User: The target is an excisionase family DNA-binding protein from Micrococcaceae.

Target sequence: MATPTLTPRDAARQAADLVQSARSLAIDGREIPLSDELKDGLRELLRHIAAGDEVDVVARPEYLSTQQAAEILRVSRPTLVKMLDEGLIRYERPGTHRRIPKQALEEYLVAEAQARKQALEDLAETFDSELPDEVVSTR

Starting nanobody: QLQLVESGGGLVQAGGSLRLSCTASGSAMLMGWFRQGPGKEREFVAVIFYLGGRTYYVDSVKGRFTISRDNAKNTLYLQMNSLKSEDTAVYYCAAQSPYDGGKTYWGKGTRVTVSS

Folding the sequences together gives this model.
Amino acid sequence: MATPTLTPRDAARQAADLVQSARSLAIDGREIPLSDELKDGLRELLRHIAAGDEVDVVARPEYLSTQQAAEILRVSRPTLVKMLDEGLIRYERPGTHRRIPKQALEEYLVAEAQARKQALEDLAETFDSELPDEVVSTR
Amino acid sequence: QLQLVESGGGLVQAGGSLRLSCTASGSAMLMGWFRQGPGKEREFVAVIFYLGGRTYYVDSVKGRFTISRDNAKNTLYLQMNSLKSEDTAVYYCAAQSPYDGGKTYWGKGTRVTVSS
Repeated sequence: MATPTLTPRDAARQAADLVQSARSLAIDGREIPLSDELKDGLRELLRHIAAGDEVDVVARPEYLSTQQAAEILRVSRPTLVKMLDEGLIRYERPGTHRRIPKQALEEYLVAEAQARKQALEDLAETFDSELPDEVVSTR
Repeated sequence: QLQLVESGGGLVQAGGSLRLSCTASGSAMLMGWFRQGPGKEREFVAVIFYLGGRTYYVDSVKGRFTISRDNAKNTLYLQMNSLKSEDTAVYYCAAQSPYDGGKTYWGKGTRVTVSS
């Protein structure tokens, strides 16, 4: 006769309760401190497992709303949405709302700055390369 | 993949004006005009950015040429005033996307001939 064991859901509930007040987690006798972020993530995961939910774990960068991204770029929200729809800035839409990884906005701005630098270099290529001779050191 | 189609080229008398257009199949981070005169290499003329409409011009056209864009129509313009024989060239529309490592997409060109 097999000895009854905790179901995965019951074990997850017990673990969630333990994590709530814990300072550390031991894995095979090795102790790891629990930051508030790690504690919150573990509790949320364990709570869903205890409820029988199907769980996926994803890593997400800091996100901006369309309004927040528009404010950073100093454009109207409709203009920002057009930029997203035209593929100028990558974004996600996990439900009904668009969200923009902050890194995606930064990547656009870096690309624009590099293109500006290239345009200025192209202008320099059409400029007379000779500088005035009177630029001499007087130090 | 952006597709660019220029129009508006033609024959014009020195001192005259001409307006070039370029329609893009989608939005671009920047769009611009380049030109290639007879026996010359392709050279930069002007560029305009999607955000803020910031512009840059080669010195030889400043005050005579105005670049603009209509983002709602994905259309680029070049207003050319006070044309000179040295402006005779094939004018090419160019565009860049932030995603293609700085790849430039080119139109087929439109010919501008300025007669003296």

All structures and effects on binding here are model predictions, with no experiment behind them.

How does the binder fare with Y to R at position 50 and L to V at position 51?

Expert: This mutant greatly underperforms the starting design in silico. Binder Y50 originally rests against target M83 and L88, and L51 against target L73, M83 and Y108. The mutant has no reliable pose. Losing hydrophobic contact may contribute, but the two effects cannot be separated.

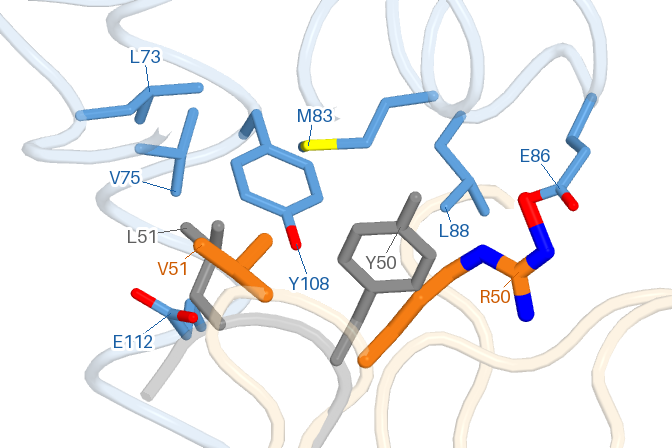
Y to R at position 50 and L to V at position 51, with old side chains gray, new ones orange and target residues, including M83 and L88, blue. Only one of the repeated predictions is pictured each time, with dashes for its possible hydrogen bonds; a bond that most other predictions lack is treated as absent in the text.

User: What about M to I at position 29?

Expert: It underperforms the start by a wide margin in silico. Binder M29 lies against target Y108, A111 and E112. Branched isoleucine may fit poorly in this background, though the modelled complex is too uncertain to tell.

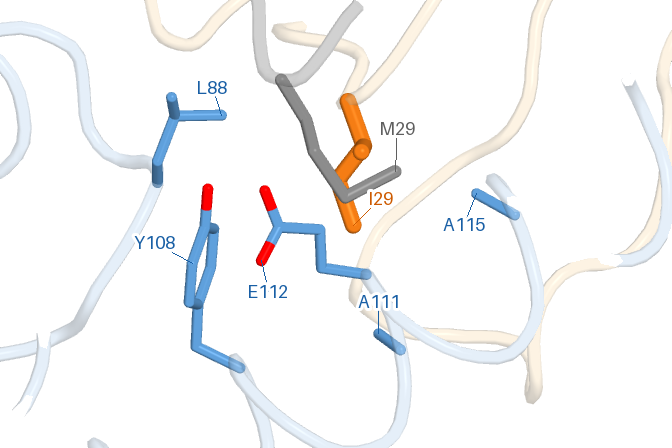
M to I at position 29, near target Y108, A111 and E112.

User: And R to V at position 54 with G to P at position 101?

Expert: The pair outperforms the start in silico and becomes the current lead. Binder R54 sits against target R116, bringing two positive charges together; valine only grazes that residue and presumably relieves the repulsion. Proline meets target A111, where glycine has no lasting contact, and binder V58 gains target L123. Either substitution could be responsible.

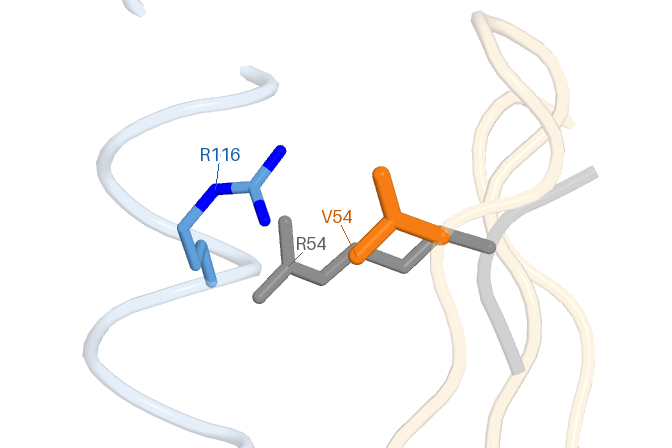
R to V at position 54, beside target R116.

User: What does Y to R at position 50 do alone on this lead?

Expert: In silico, it badly underperforms the current lead. The tyrosine covers target M83 and L88, and with arginine the binder cannot be placed confidently. This background seems to depend on the ring's packing.

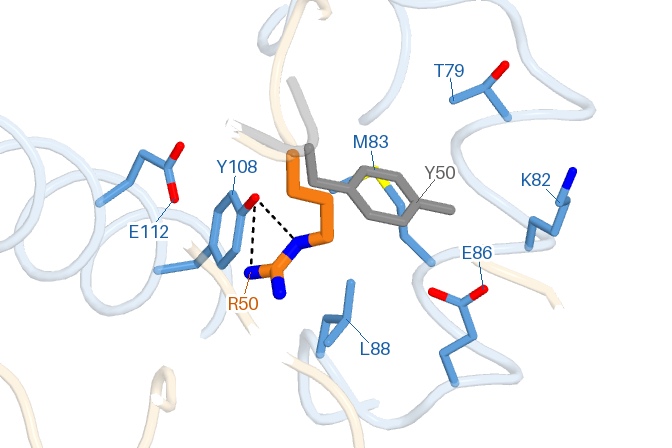
Y to R at position 50, near target M83, E86 and L88.

User: How about L to S at position 30?

Expert: This mutant far outperforms the current lead in silico and replaces it. Both side chains only brush target A115. Binder V54 settles against target R116, while binder Y56 loses its packing on R116 and V58 loses target L123. These small changes do not explain so large a gain.

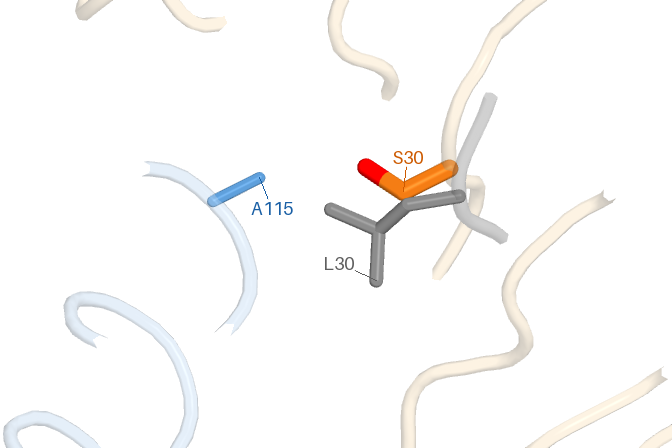
L to S at position 30, beside target A115.

User: With binder S30 in place, what does Y to R at position 50 do?

Expert: It underperforms the current lead in silico. Here Y50 contacts target M83 and L88 and hydrogen-bonds to E86. Arginine forms a salt bridge with E86 and keeps L88, but loses M83. The pose shifts, and binder F49 trades target E112 and A115 for L120. The new charge pair apparently does not make up for the rearrangement.

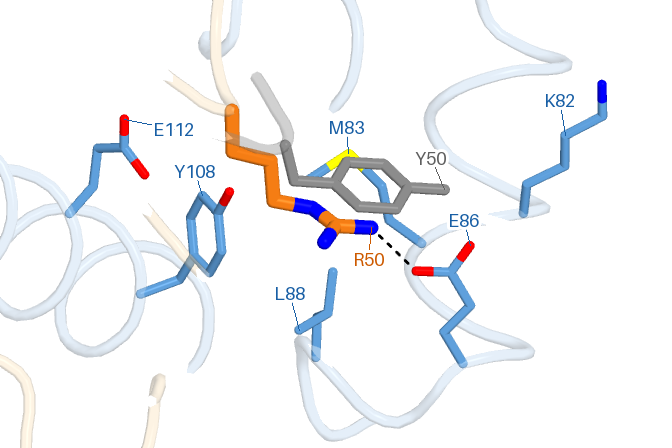
Y to R at position 50, with target K82, M83, E86 and L88.

User: What happens with F to L at position 49?

Expert: The mutant heavily underperforms the current lead in silico. Binder F49 lies along a target helix at E112, A115 and R116, and leucine yields no dependable pose. The smaller side chain may cover that surface less well than a flat ring.

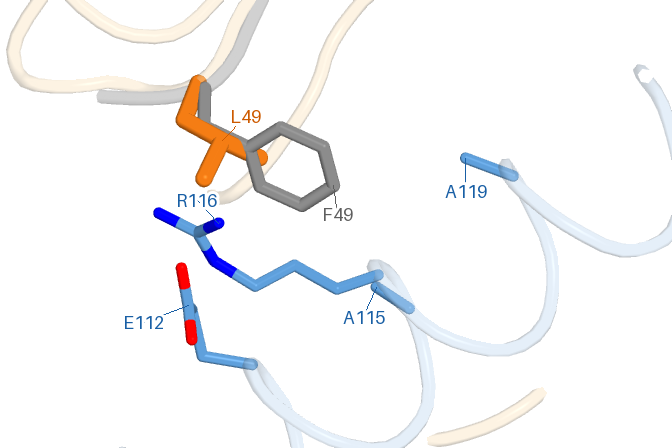
F to L at position 49, overlaid on the lead's pose near target E112, A115 and R116.

User: And Y to R at position 50 with S to I at position 97?

Expert: It roughly ties in silico, so the current lead stays. Arginine replaces the hydrogen bond to target E86 with a salt bridge and keeps M83 and L88. Neither residue at binder position 97 makes steady target contact, so why the pair is tolerated is unclear.

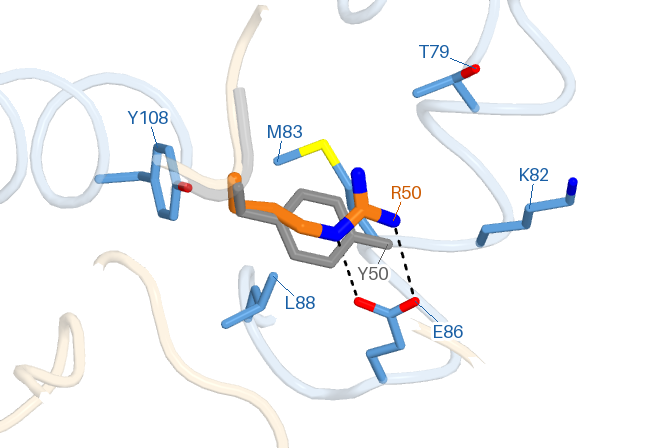
Y to R at position 50, among target M83, E86 and L88.

User: What about Y to V at position 50, Y to L at position 99 and P to S at position 101?

Expert: Together they sharply underperform the current lead in silico. V50 retains target M83 and L88 but loses E86. Binder Y99 hydrogen-bonds to the target loop's backbone from G87 to R90, whereas leucine, with no polar side-chain group, merely skims G87. S101 gives up proline's contact with target A111. Any of these losses could matter.

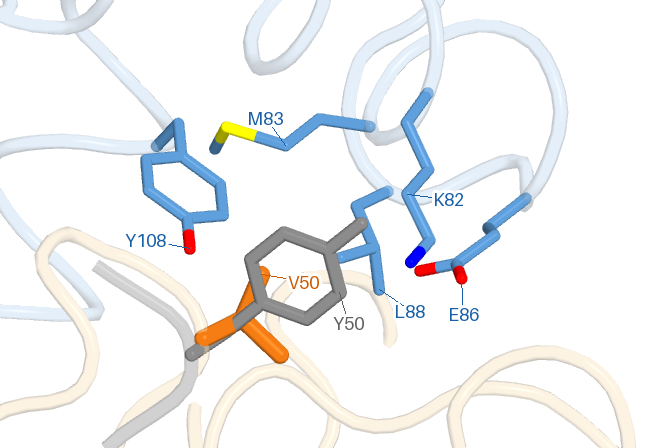
Y to V at position 50, near target M83, E86 and L88.

User: How about M to I at position 29, Y to R at position 50 and Q to R at position 96?

Expert: This combination outperforms the current lead in silico, and all three carry forward. I29 keeps methionine's contacts with target Y108, A111 and E112. R50 loses target M83 but holds L88 and forms a salt bridge with E86. Where Q96 hardly reaches target A115, the longer arginine lies against A115 and Q118.

The first two substitutions each underperform alone in earlier backgrounds, so context appears important, but no mutant isolates the change from Q to R.

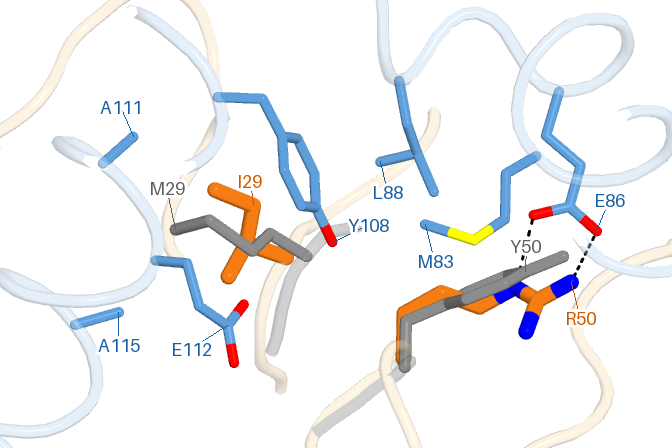
M to I at position 29 and Y to R at position 50, near target E86, L88 and Y108.

User: What does R to W at position 96 do?

Expert: It greatly underperforms the new lead in silico, with no trustworthy pose. Flexible arginine fits against target A115 and Q118, where a rigid, bulky indole may not.

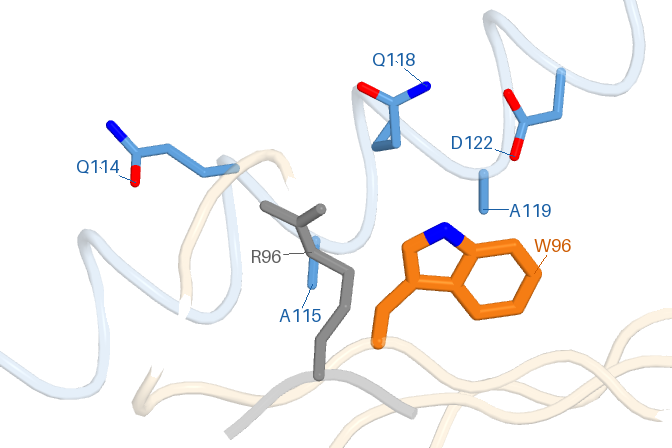
R to W at position 96, beside target A115 and Q118.

User: And I to Y at position 29, F to K at position 49 and R to Y at position 96?

Expert: In silico, this mutant severely underperforms the current lead. The original residues all line the target helix between Y108 and A119, and the mutant's placement is uncertain. Crowding by the tyrosines or burial of lysine's charge could be responsible.

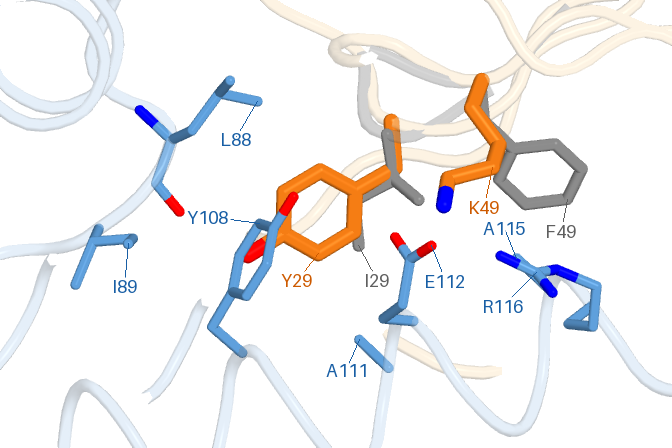
I to Y at position 29 and F to K at position 49, overlaid on the lead's pose near target Y108, E112 and R116.

User: What about L to H at position 51 with Y to D at position 99?

Expert: The pair underperforms the current lead by a large margin in silico. L51 touches target M83 and E112, while Y99 grips the target loop from G87 to R90. No convincing pose emerges. Histidine may be too polar, or aspartate too short.

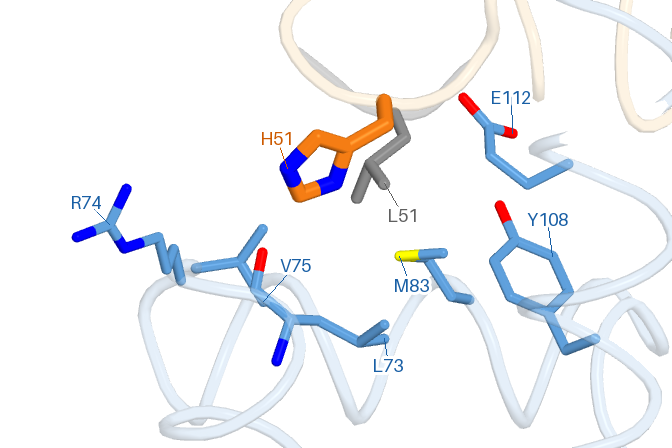
L to H at position 51, overlaid on the lead's pose near target M83 and E112.

User: And L to I at position 51?

Expert: It performs about level in silico, and the current lead keeps leucine. Leucine contacts target M83 and E112; isoleucine contacts L73, V75, M83 and Y108. Both hydrophobic shapes seem acceptable, and touching more residues brings no clear predicted advantage.

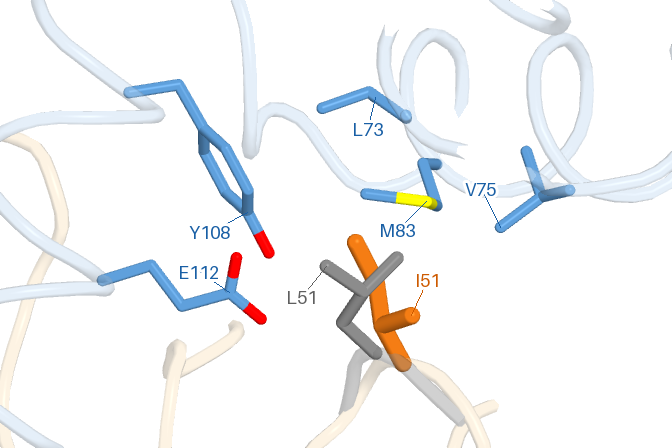
L to I at position 51, among target L73, V75, M83 and Y108.

User: How about V to T at position 47, F to W at position 49 and Y to G at position 56?

Expert: This mutant markedly underperforms in silico, falling far below the current lead. V47 lightly touches target A119, F49 spans target E112 to A119, and Y56 covers target R116, A119 and L120. Tryptophan may crowd the helix and glycine removes a ring, but without a credible pose the cause remains open.

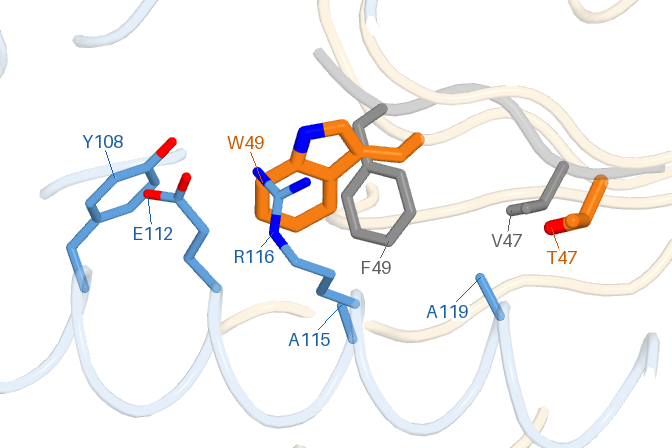
F to W at position 49 and V to T at position 47, near target A115, R116 and A119.

User: What happens with S to K at position 27 and R to G at position 50?

Expert: They drastically underperform the current lead in silico. Both original residues contact target E86 and L88, with S27 hydrogen-bonding to E86's backbone and R50 pairing with its charge. Glycine cannot form that bridge and lysine may be too large, although the mutant's pose is unresolved.

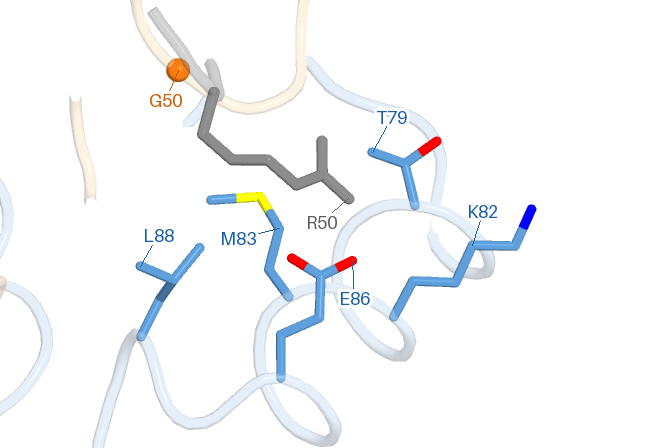
R to G at position 50, overlaid on the lead's pose near target E86 and L88.

User: Which design ranks highest, and what does this target want from a binder?

Expert: The lead carrying I29, S30, R50, V54, R96 and P101 ranks highest. It far outperforms the start in silico, with a confidently predicted interface.

Final sequence: QLQLVESGGGLVQAGGSLRLSCTASGSAISMGWFRQGPGKEREFVAVIFRLGGVTYYVDSVKGRFTISRDNAKNTLYLQMNSLKSEDTAVYYCAARSPYDPGKTYWGKGTRVTVSS

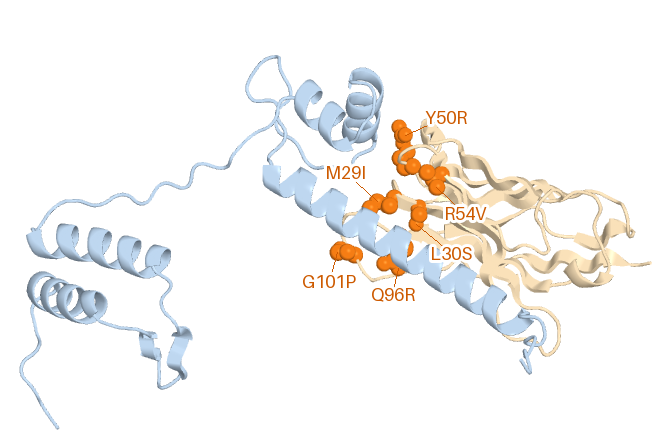
The final complex, with the target pale blue, the binder pale orange and side chains that differ from the start as orange spheres.

Along the target's helical surface from Y108 to T126, the predictions favor mostly hydrophobic packing from the binder: I29 and P101 near A111, the rings of F49 and Y56 around R116, and F34, F44 and V58 toward the far end. Binder R96 adds a long, flexible side chain at target Q118. Serine is strongly favored over leucine at binder position 30, for reasons the contacts leave unclear.

Around target M83 and the following loop, they favor a small polar binder residue at 27, leucine or isoleucine at 51, and Y99 for backbone hydrogen bonds. Binder position 50 does best engaging both target E86 and L88, through tyrosine or, only in some backgrounds, arginine.

The predictions argue against leucine at binder position 49 and tryptophan at 96. Less certainly, because the substitutions come in groups, they disfavor a positive charge beside target R116 and removing the rings of binder Y56 or Y99.